User: The site I'm studying centres on a glutamate that accepts hydrogen bonds from neighbouring serines of a nanobody. The target is an N-acetyltransferase from Eubacteriales.

Target sequence: MHIENDKFYLTKISIKDYEEIIKIYNSNEQFLNIHQGTKSITIDWLDKEIKTMKKEGFLSYKIVEKTSNQIIGIIDFKISNQSYISLIIIHKNHQNKGLGKEVYNLIENYLKQRNSLSIKIDVVKNYNKNVINFWLENGFEIIEEISLNWNGKVLNALTMEKII

Starting nanobody: QVQLVESGGGLVQAGGSLRLSCAASGFTNIKGIRYWYRQAPGKEREWVAAISKSGRNTRYADSVKGRFTISRDNAKNTVYLQMNSLKPEDTAVYYCNVINWDPRIVLEEYWGQGTQVTVSA

Structure prediction before any mutation:
Amino acid sequence: MHIENDKFYLTKISIKDYEEIIKIYNSNEQFLNIHQGTKSITIDWLDKEIKTMKKEGFLSYKIVEKTSNQIIGIIDFKISNQSYISLIIIHKNHQNKGLGKEVYNLIENYLKQRNSLSIKIDVVKNYNKNVINFWLENGFEIIEEISLNWNGKVLNALTMEKII
Amino acid sequence: QVQLVESGGGLVQAGGSLRLSCAASGFTNIKGIRYWYRQAPGKEREWVAAISKSGRNTRYADSVKGRFTISRDNAKNTVYLQMNSLKPEDTAVYYCNVINWDPRIVLEEYWGQGTQVTVSA
Repeated sequence: MHIENDKFYLTKISIKDYEEIIKIYNSNEQFLNIHQGTKSITIDWLDKEIKTMKKEGFLSYKIVEKTSNQIIGIIDFKISNQSYISLIIIHKNHQNKGLGKEVYNLIENYLKQRNSLSIKIDVVKNYNKNVINFWLENGFEIIEEISLNWNGKVLNALTMEKII
Repeated sequence: QVQLVESGGGLVQAGGSLRLSCAASGFTNIKGIRYWYRQAPGKEREWVAAISKSGRNTRYADSVKGRFTISRDNAKNTVYLQMNSLKPEDTAVYYCNVINWDPRIVLEEYWGQGTQVTVSA
């Protein structure tokens, strides 16, 4: 299943993509430190993560720039009446260029086409105000504070939602 | 124990109005998006309207746009559906819905018994 516009397409991650995807994760040191307590991930970790997400009904997709055919990020999401985006991560070299918003708009439009009524996310609080502001600027509302168990680590997070 | 109680249904002539209410009890945190659905005889249940936590954002099914208005009172844990310019095709059992989502585990959905709306020609 492809999700695309004139600049990007999204499709399933395959094993041959892992080396590029590891670089994307590892370029995001603050994310890894907060969520994993590490500076890098391994191929074995990535394979296990993708398989776990699939068992939970998530789609693990790569974000590919059409002109370069380069993987620039990944997204994990679940389609339903209230869809859930569990992860959007962009390679550091592609950040701060408006790509996050363009990718979000692509996903939102696709979820609308699939008759989703709303999107839910959970954002870890207190490590990067820019992440919370990104979602607020995209029309999300803060709903409540929750505790997440992420790989055995308890993180304080904000649940946010948007009607689409 | 969680209970949703819809009320305000009844028999009305085409062109008339009704206001539905959905009160929730036993809930401690009904904070997110709230929904109305309806089910006509012999048809599948369909979504009607949604309202955000703040009440500032709403969405409606095309069949009811301009005629129905969803609102909420968070202090009372109550959501409302104002239905104007009613048509015979609006005849259905109307349900409010609360979805307690954790997308990584089994979803819990709560539905009331519904309130019958019948619109005569």

How do they meet?

Expert: All structures and binding changes here are computed predictions, with nothing measured. Numbering runs sequentially along each chain, without an antibody scheme.

That glutamate is target E141, on a site made mostly of strands, and the serines are binder S52 and S54 in CDR2. In CDR1, binder I33 rests on target E161 and I163, while Y35 hydrogen-bonds to target S118. In CDR3, binder W101 lies against target Q82 and K120.

User: What is the expected effect of N57S+P103G on binding?

Expert: It is expected to enhance binding, so this mutant becomes the current lead. Binder P103 leaned on target Y84; G103 instead makes a backbone hydrogen bond to target K120, replacing the one from binder W101. Binder R104 now meets target M53 and Y84, and binder K31 meets target E144. Position 57 stays marginal. Glycine's flexibility may let CDR3 settle, though neither edit is tested alone.

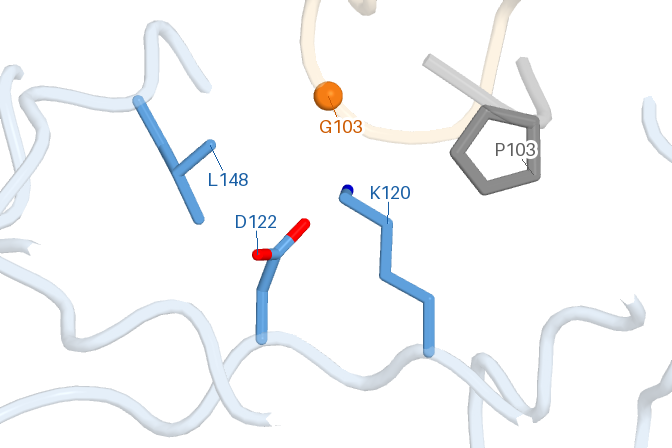
P103G near target K120, D122 and L148, with the old binder overlaid on the new pose: old side chain gray, new orange, target residues blue. Only one of the repeated predictions is pictured each time, with dashes for its possible hydrogen bonds; the description keeps to bonds found in a majority of the models.

User: Suppose G32S+S52D+G103A were present. Would the nanobody be a poorer binder?

Expert: Yes, a poorer one in the prediction. Binder S52 trades its hydrogen bond to target E141 for a negative charge beside that acid, a likely repulsion. A103 loses the backbone bond to target K120, and binder K31 loses its salt bridge to target E144. Position 32 remains peripheral.

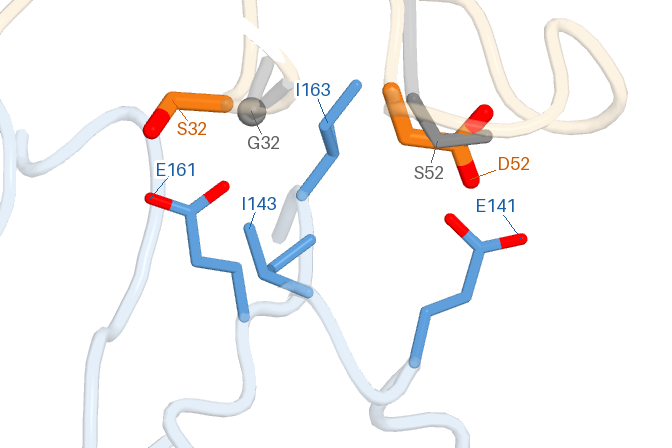
S52D and G32S near target E141, I143, E161 and I163.

User: Quick check on K31N+G32I+N100E: gain, loss, or wash?

Expert: A large predicted loss, with no reliable placement of the binder. Asparagine cannot keep binder K31's salt bridge to target E144, but G32 only grazed the target and N100 had no lasting contact. Altered loop shape is possible; the contacts don't identify a culprit.

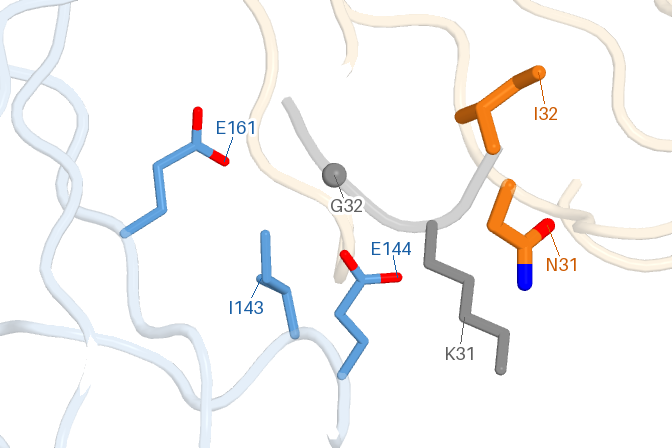
K31N and G32I near target I143, E144 and E161.

User: Would K31I+A50R+I51L strengthen the grip?

Expert: No, the modelled grip is far weaker. Binder R50 forms salt bridges with target E141 and E161, but the pose shifts. Binder I33 loses its backbone bond to target E161 and its packing there and on I163, while I31 and L51 make no lasting contact. New salt bridges apparently don't repay that displacement, even with binder Y35 now bonding to target K120 and E161.

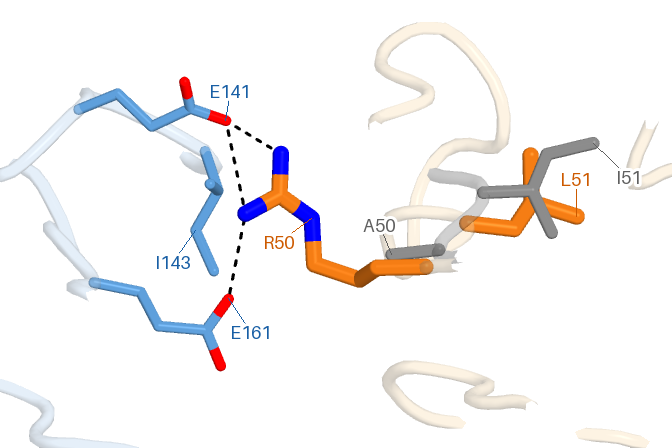
A50R and I51L near target E141, I143 and E161, with the old binder overlaid on the new pose.

User: If we swap in S54N+S57G, does the binder hold on any differently?

Expert: Yes, it is predicted to lose some hold. Binder N54 keeps the backbone bond to target E141 but lacks serine's side-chain bond, and binder S52 loses its bond too. Position 57 still just brushes target I163. The short hydroxyl seems to fit this carboxylate better than an amide.

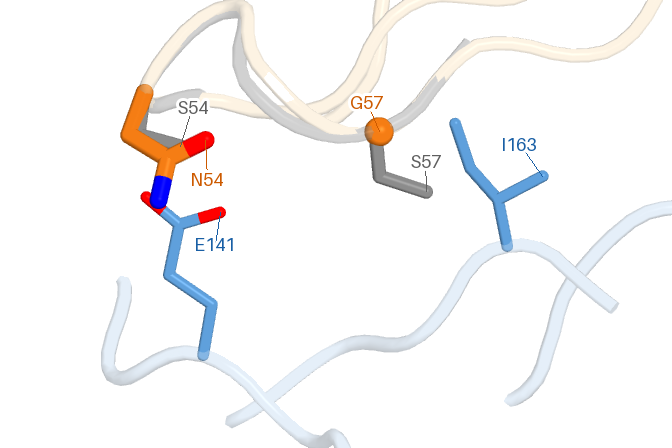
S54N and S57G near target E141 and I163.

User: What should S52L+G103E+R104G do to binding?

Expert: Binding is expected to fall sharply, and the docking becomes uncertain. Leucine cannot replace binder S52's bond to target E141. Binder G103, whose backbone bonded to target K120, acquires a charged side chain. Removing binder R104 sacrifices a salt bridge to target E56 and packing on M53, F58 and Y84. Any of these could matter.

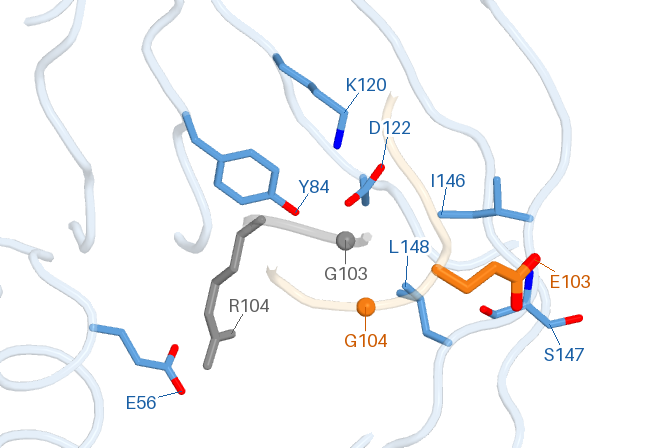
R104G and G103E overlaid on the earlier pose, near target E56, Y84, K120 and D122.

User: Suppose we have G32L+S52T+I99L. Is that a poorer binder?

Expert: Yes, far poorer by prediction, with no convincing pose. Threonine keeps a hydroxyl at binder 52, but its methyl might crowd the approach to target E141. Leucine adds bulk at 32 and reshapes binder 99, which rested on target Q82. Their effects can't be separated.

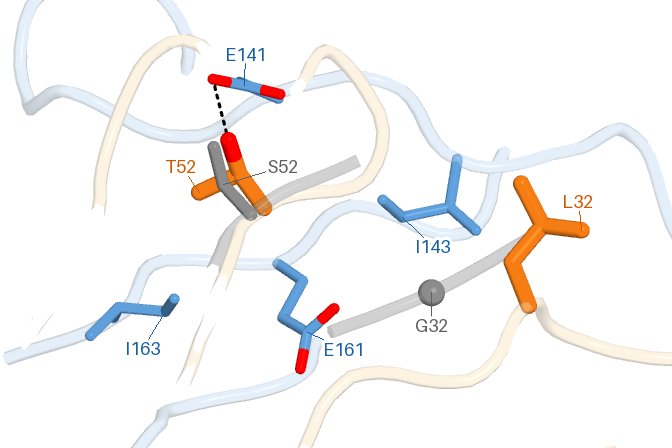
S52T and G32L near target E141, I143, E161 and I163.

User: S52L+R59N: gain, loss, or wash?

Expert: A heavy computed loss, leaving no trustworthy complex. Binder 52 again lacks a donor for target E141. Binder R59 lay along target I163 and bonded to the backbone of I164, a reach that asparagine probably cannot match.

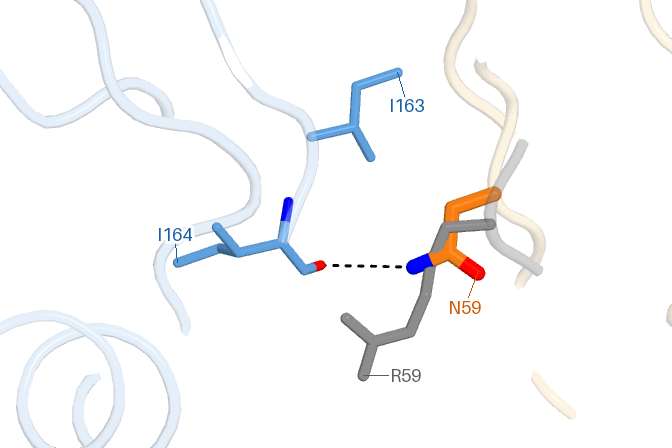
R59N near target I163 and I164.

User: Would T28K+K31N+G32K tighten the grip?

Expert: Yes, it strengthens predicted binding and becomes the current lead. The edited residues hardly explain why: binder N31 gives up the salt bridge to target E144, K28 has no lasting contact, and K32 only skims target I143 and E161. Elsewhere, binder S52, I99 and W101 gain packing on target I163, N81 and K78, respectively. Extra positive charge may suit this acidic patch. K31N also appeared in an earlier losing mutant, so it is tolerable in some company.

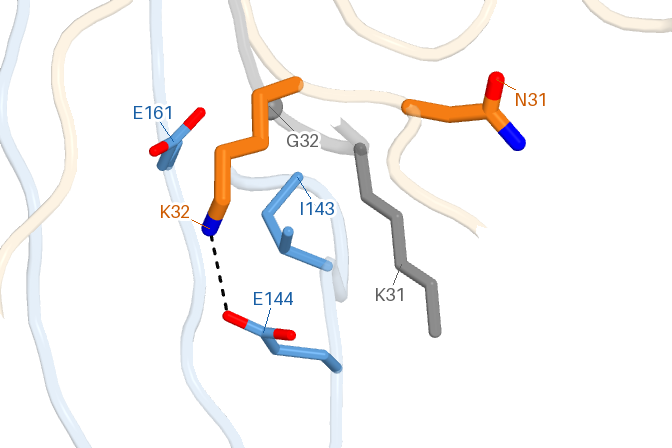
G32K and K31N near target I143, E144 and E161.

User: With K53A+R104P swapped in, does the hold change?

Expert: Yes, it weakens greatly in the model. Binder K53 bonded to the backbone of target I142 and covered I143; alanine offers just a backbone bond to target E141. Binder P104 keeps target Y84 and adds F58, but loses arginine's contacts with L148 and W150. Binder I99 also leaves target N81 and Q82, so both loops seem to loosen.

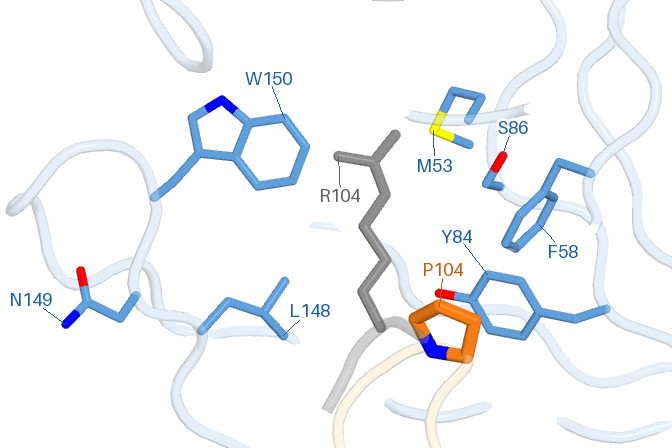
R104P near target F58, Y84, L148 and W150.

User: What do you expect from I99Q+W101V+E109S?

Expert: It is expected to diminish binding. Binder W101 spread over target K78, Y84 and K120 and hydrogen-bonded to Q82; the much smaller valine keeps none of that, plausibly the main cost. Binder Q99 adds a bond to target Q82's backbone, while 109 loses a faint touch on target N81. Binder S52 also releases target E141.

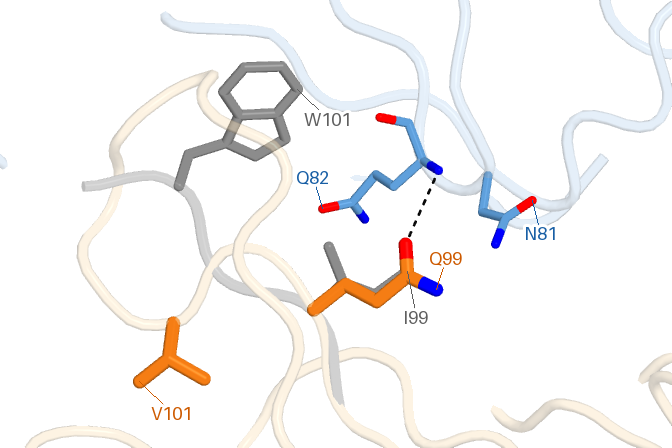
W101V and I99Q near target N81 and Q82, with the old binder overlaid on the new pose.

User: Suppose S54Q+S57R+L107M were present. A poorer binder?

Expert: Yes, a poorer one is predicted. Binder Q54 loses serine's backbone and side-chain bonds to target E141. Binder R57 reaches the backbone of target G139, apparently too little compensation. Position 107 stays at the fringe, near target S80 and Q82.

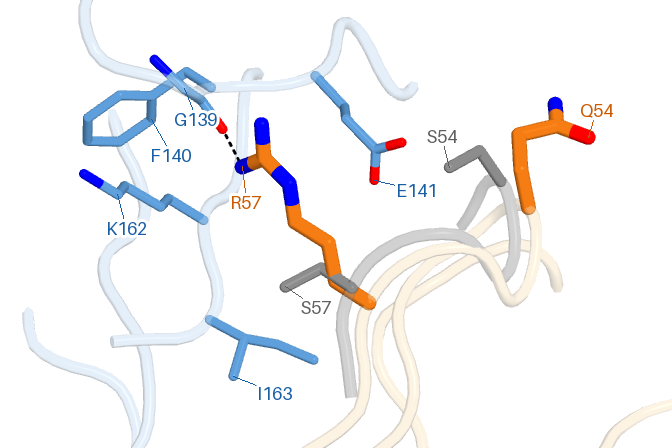
S57R and S54Q near target G139, E141 and I163.

User: And S57N+R104P: gain, loss, or wash?

Expert: A large modelled loss. Binder N57 only brushes target E141 and I163. Binder P104 again sits on target F58 and Y84, giving up L148 and W150, while binder I99, W101 and I105 lose target N81, K78 and E56, respectively. Proline's rigid backbone may suit this version of CDR3 poorly.

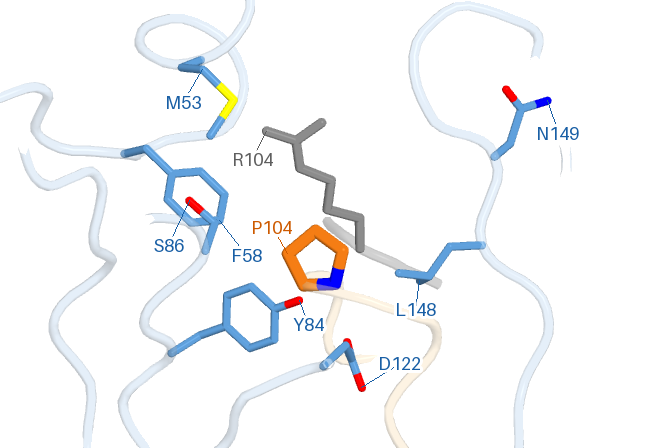
R104P near target M53, F58, Y84 and L148.

User: Would I51P+S54L+S57E strengthen the grip?

Expert: No, the predicted grip is much weaker, and no dependable pose emerges. Leucine removes binder S54's hydroxyl from target E141, and E57 brings a like charge nearby. Binder I51 scarcely met the target, but proline could distort the strand entering CDR2.

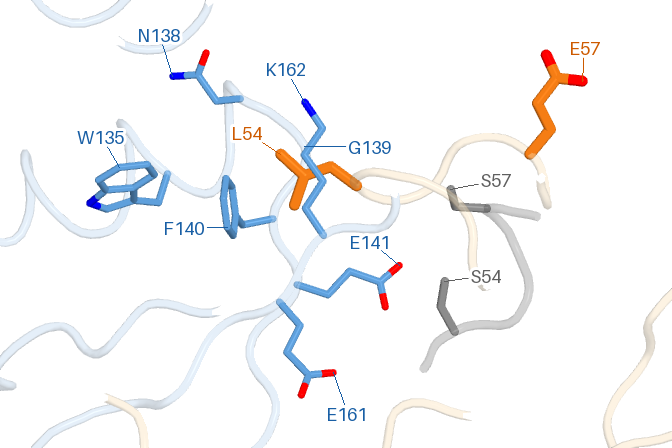
S54L and S57E overlaid on the earlier pose, near target G139, E141 and E161.

User: If we swap in S57N+R104P+E108G, does it hold on differently?

Expert: Yes, it is predicted to hold better and becomes the current lead. It differs from the much weaker S57N+R104P mutant only by E108G, so that edit makes the difference in this background, although binder 108 has no lasting target contact as either residue. Binder P104 leaves target Y84, L148 and W150 and hovers near K120 and D122. Binder W101 trades target K78 for T159, and N57 remains marginal. Glycine may let the proline-containing loop rearrange, or losing a negative charge may help.

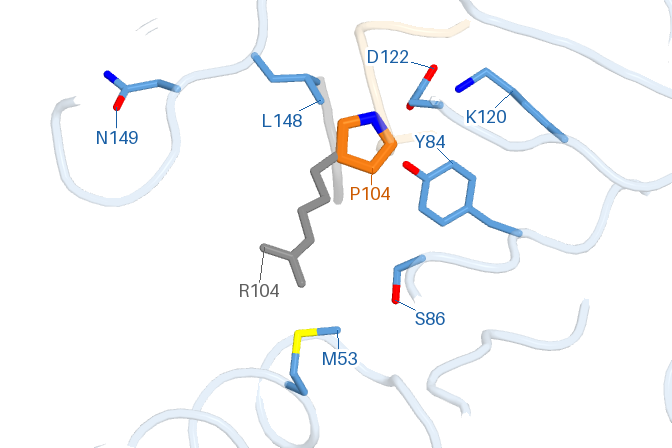
R104P near target Y84, K120, D122 and L148.

User: What is the expected effect of N29M+R59Q+P104L?

Expert: Much weaker binding is expected, with the placement unresolved. Glutamine shortens binder 59, probably sacrificing arginine's contacts with target I163 and I164. Binder N29 and P104 made only glancing contacts, though replacing them could reshape their loops.

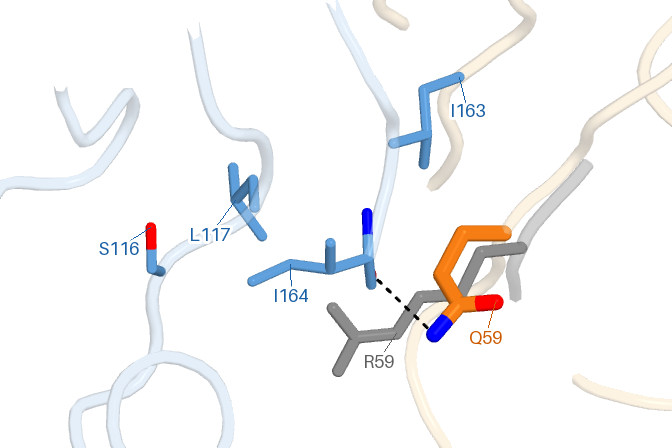
R59Q near target L117, I163 and I164.

User: Suppose I33V+S54V+R56V were present. Would it bind more poorly?

Expert: Yes, far more poorly in the prediction. Binder V54 still touches target E141 but loses the hydrogen bonds, and V56 loses arginine's salt bridge to it. Binder V33 keeps target E161 and I163, dropping only K162. Leaving E141 short of polar partners is the likeliest cost.

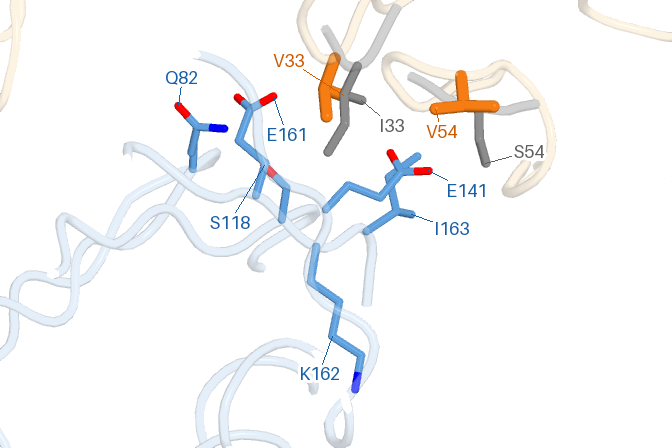
I33V and S54V near target E141, E161, K162 and I163.

User: K32I+N100L+P104R: gain, loss, or wash?

Expert: A large predicted loss, without a credible pose. Binder K32 and P104 only grazed the target and N100 had no lasting contact, so contacts explain little. The edits remove a positive charge near target E161, make position 100 hydrophobic and undo the proline, perhaps unsettling CDR3.

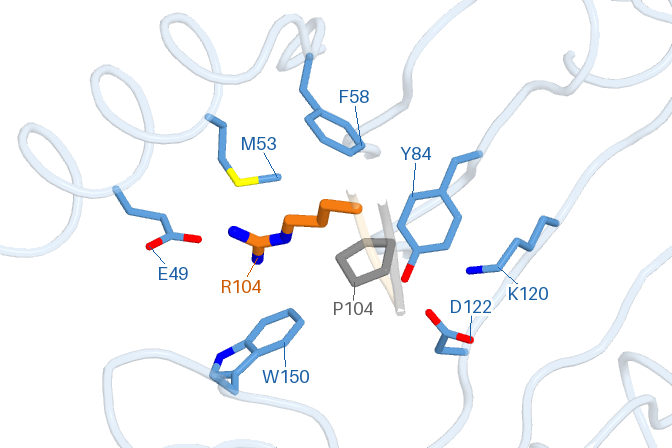
P104R near target M53, Y84, K120 and D122.

User: Which design comes out best, and what does this target want?

Expert: The best carries T28K+K31N+G32K+P103G+R104P+E108G, with position 57 back at asparagine. Its predicted binding is far better than the start's, and its modelled interface is confident.

Final nanobody: QVQLVESGGGLVQAGGSLRLSCAASGFKNINKIRYWYRQAPGKEREWVAAISKSGRNTRYADSVKGRFTISRDNAKNTVYLQMNSLKPEDTAVYYCNVINWDGPIVLGEYWGQGTQVTVSA

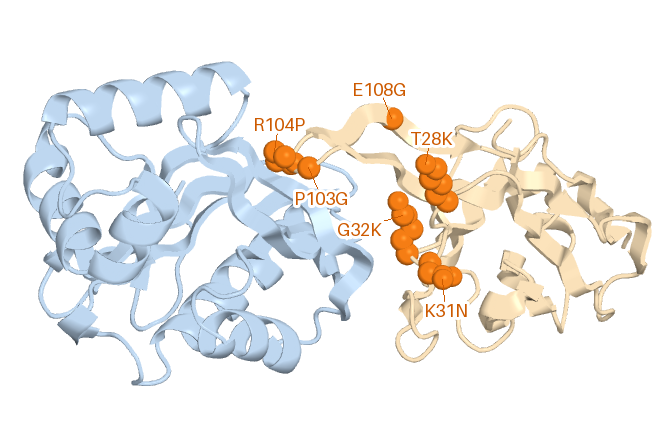
The whole final complex, target pale blue and binder pale orange, with side chains that differ from the start as orange spheres.

The predictions favor polar partners around target E141: small serines at binder 52 and 54, arginine at 56, and the backbone of K53, whose side chain covers target I143. Every mutant replacing either serine fares worse, though always alongside other edits.

Along the neighbouring strand, they favor hydrophobic binder I33 with its backbone bond to target E161, small A50 against target I163, and long R59 reaching target I164. Binder Y35 and W47 cover target L117.

In CDR3, they favor I99 on target Q82, glycine at 103 bonding to target K120, and a large aromatic at 101, where tryptophan now lies across target K120, I143, T159 and E161 and bonds to E144. Proline at binder 104 succeeds only alongside G108.

They argue against acidic or bulky hydrophobic replacements beside target E141, shorter side chains at binder 59, and salt bridges gained at the cost of displacing binder I33.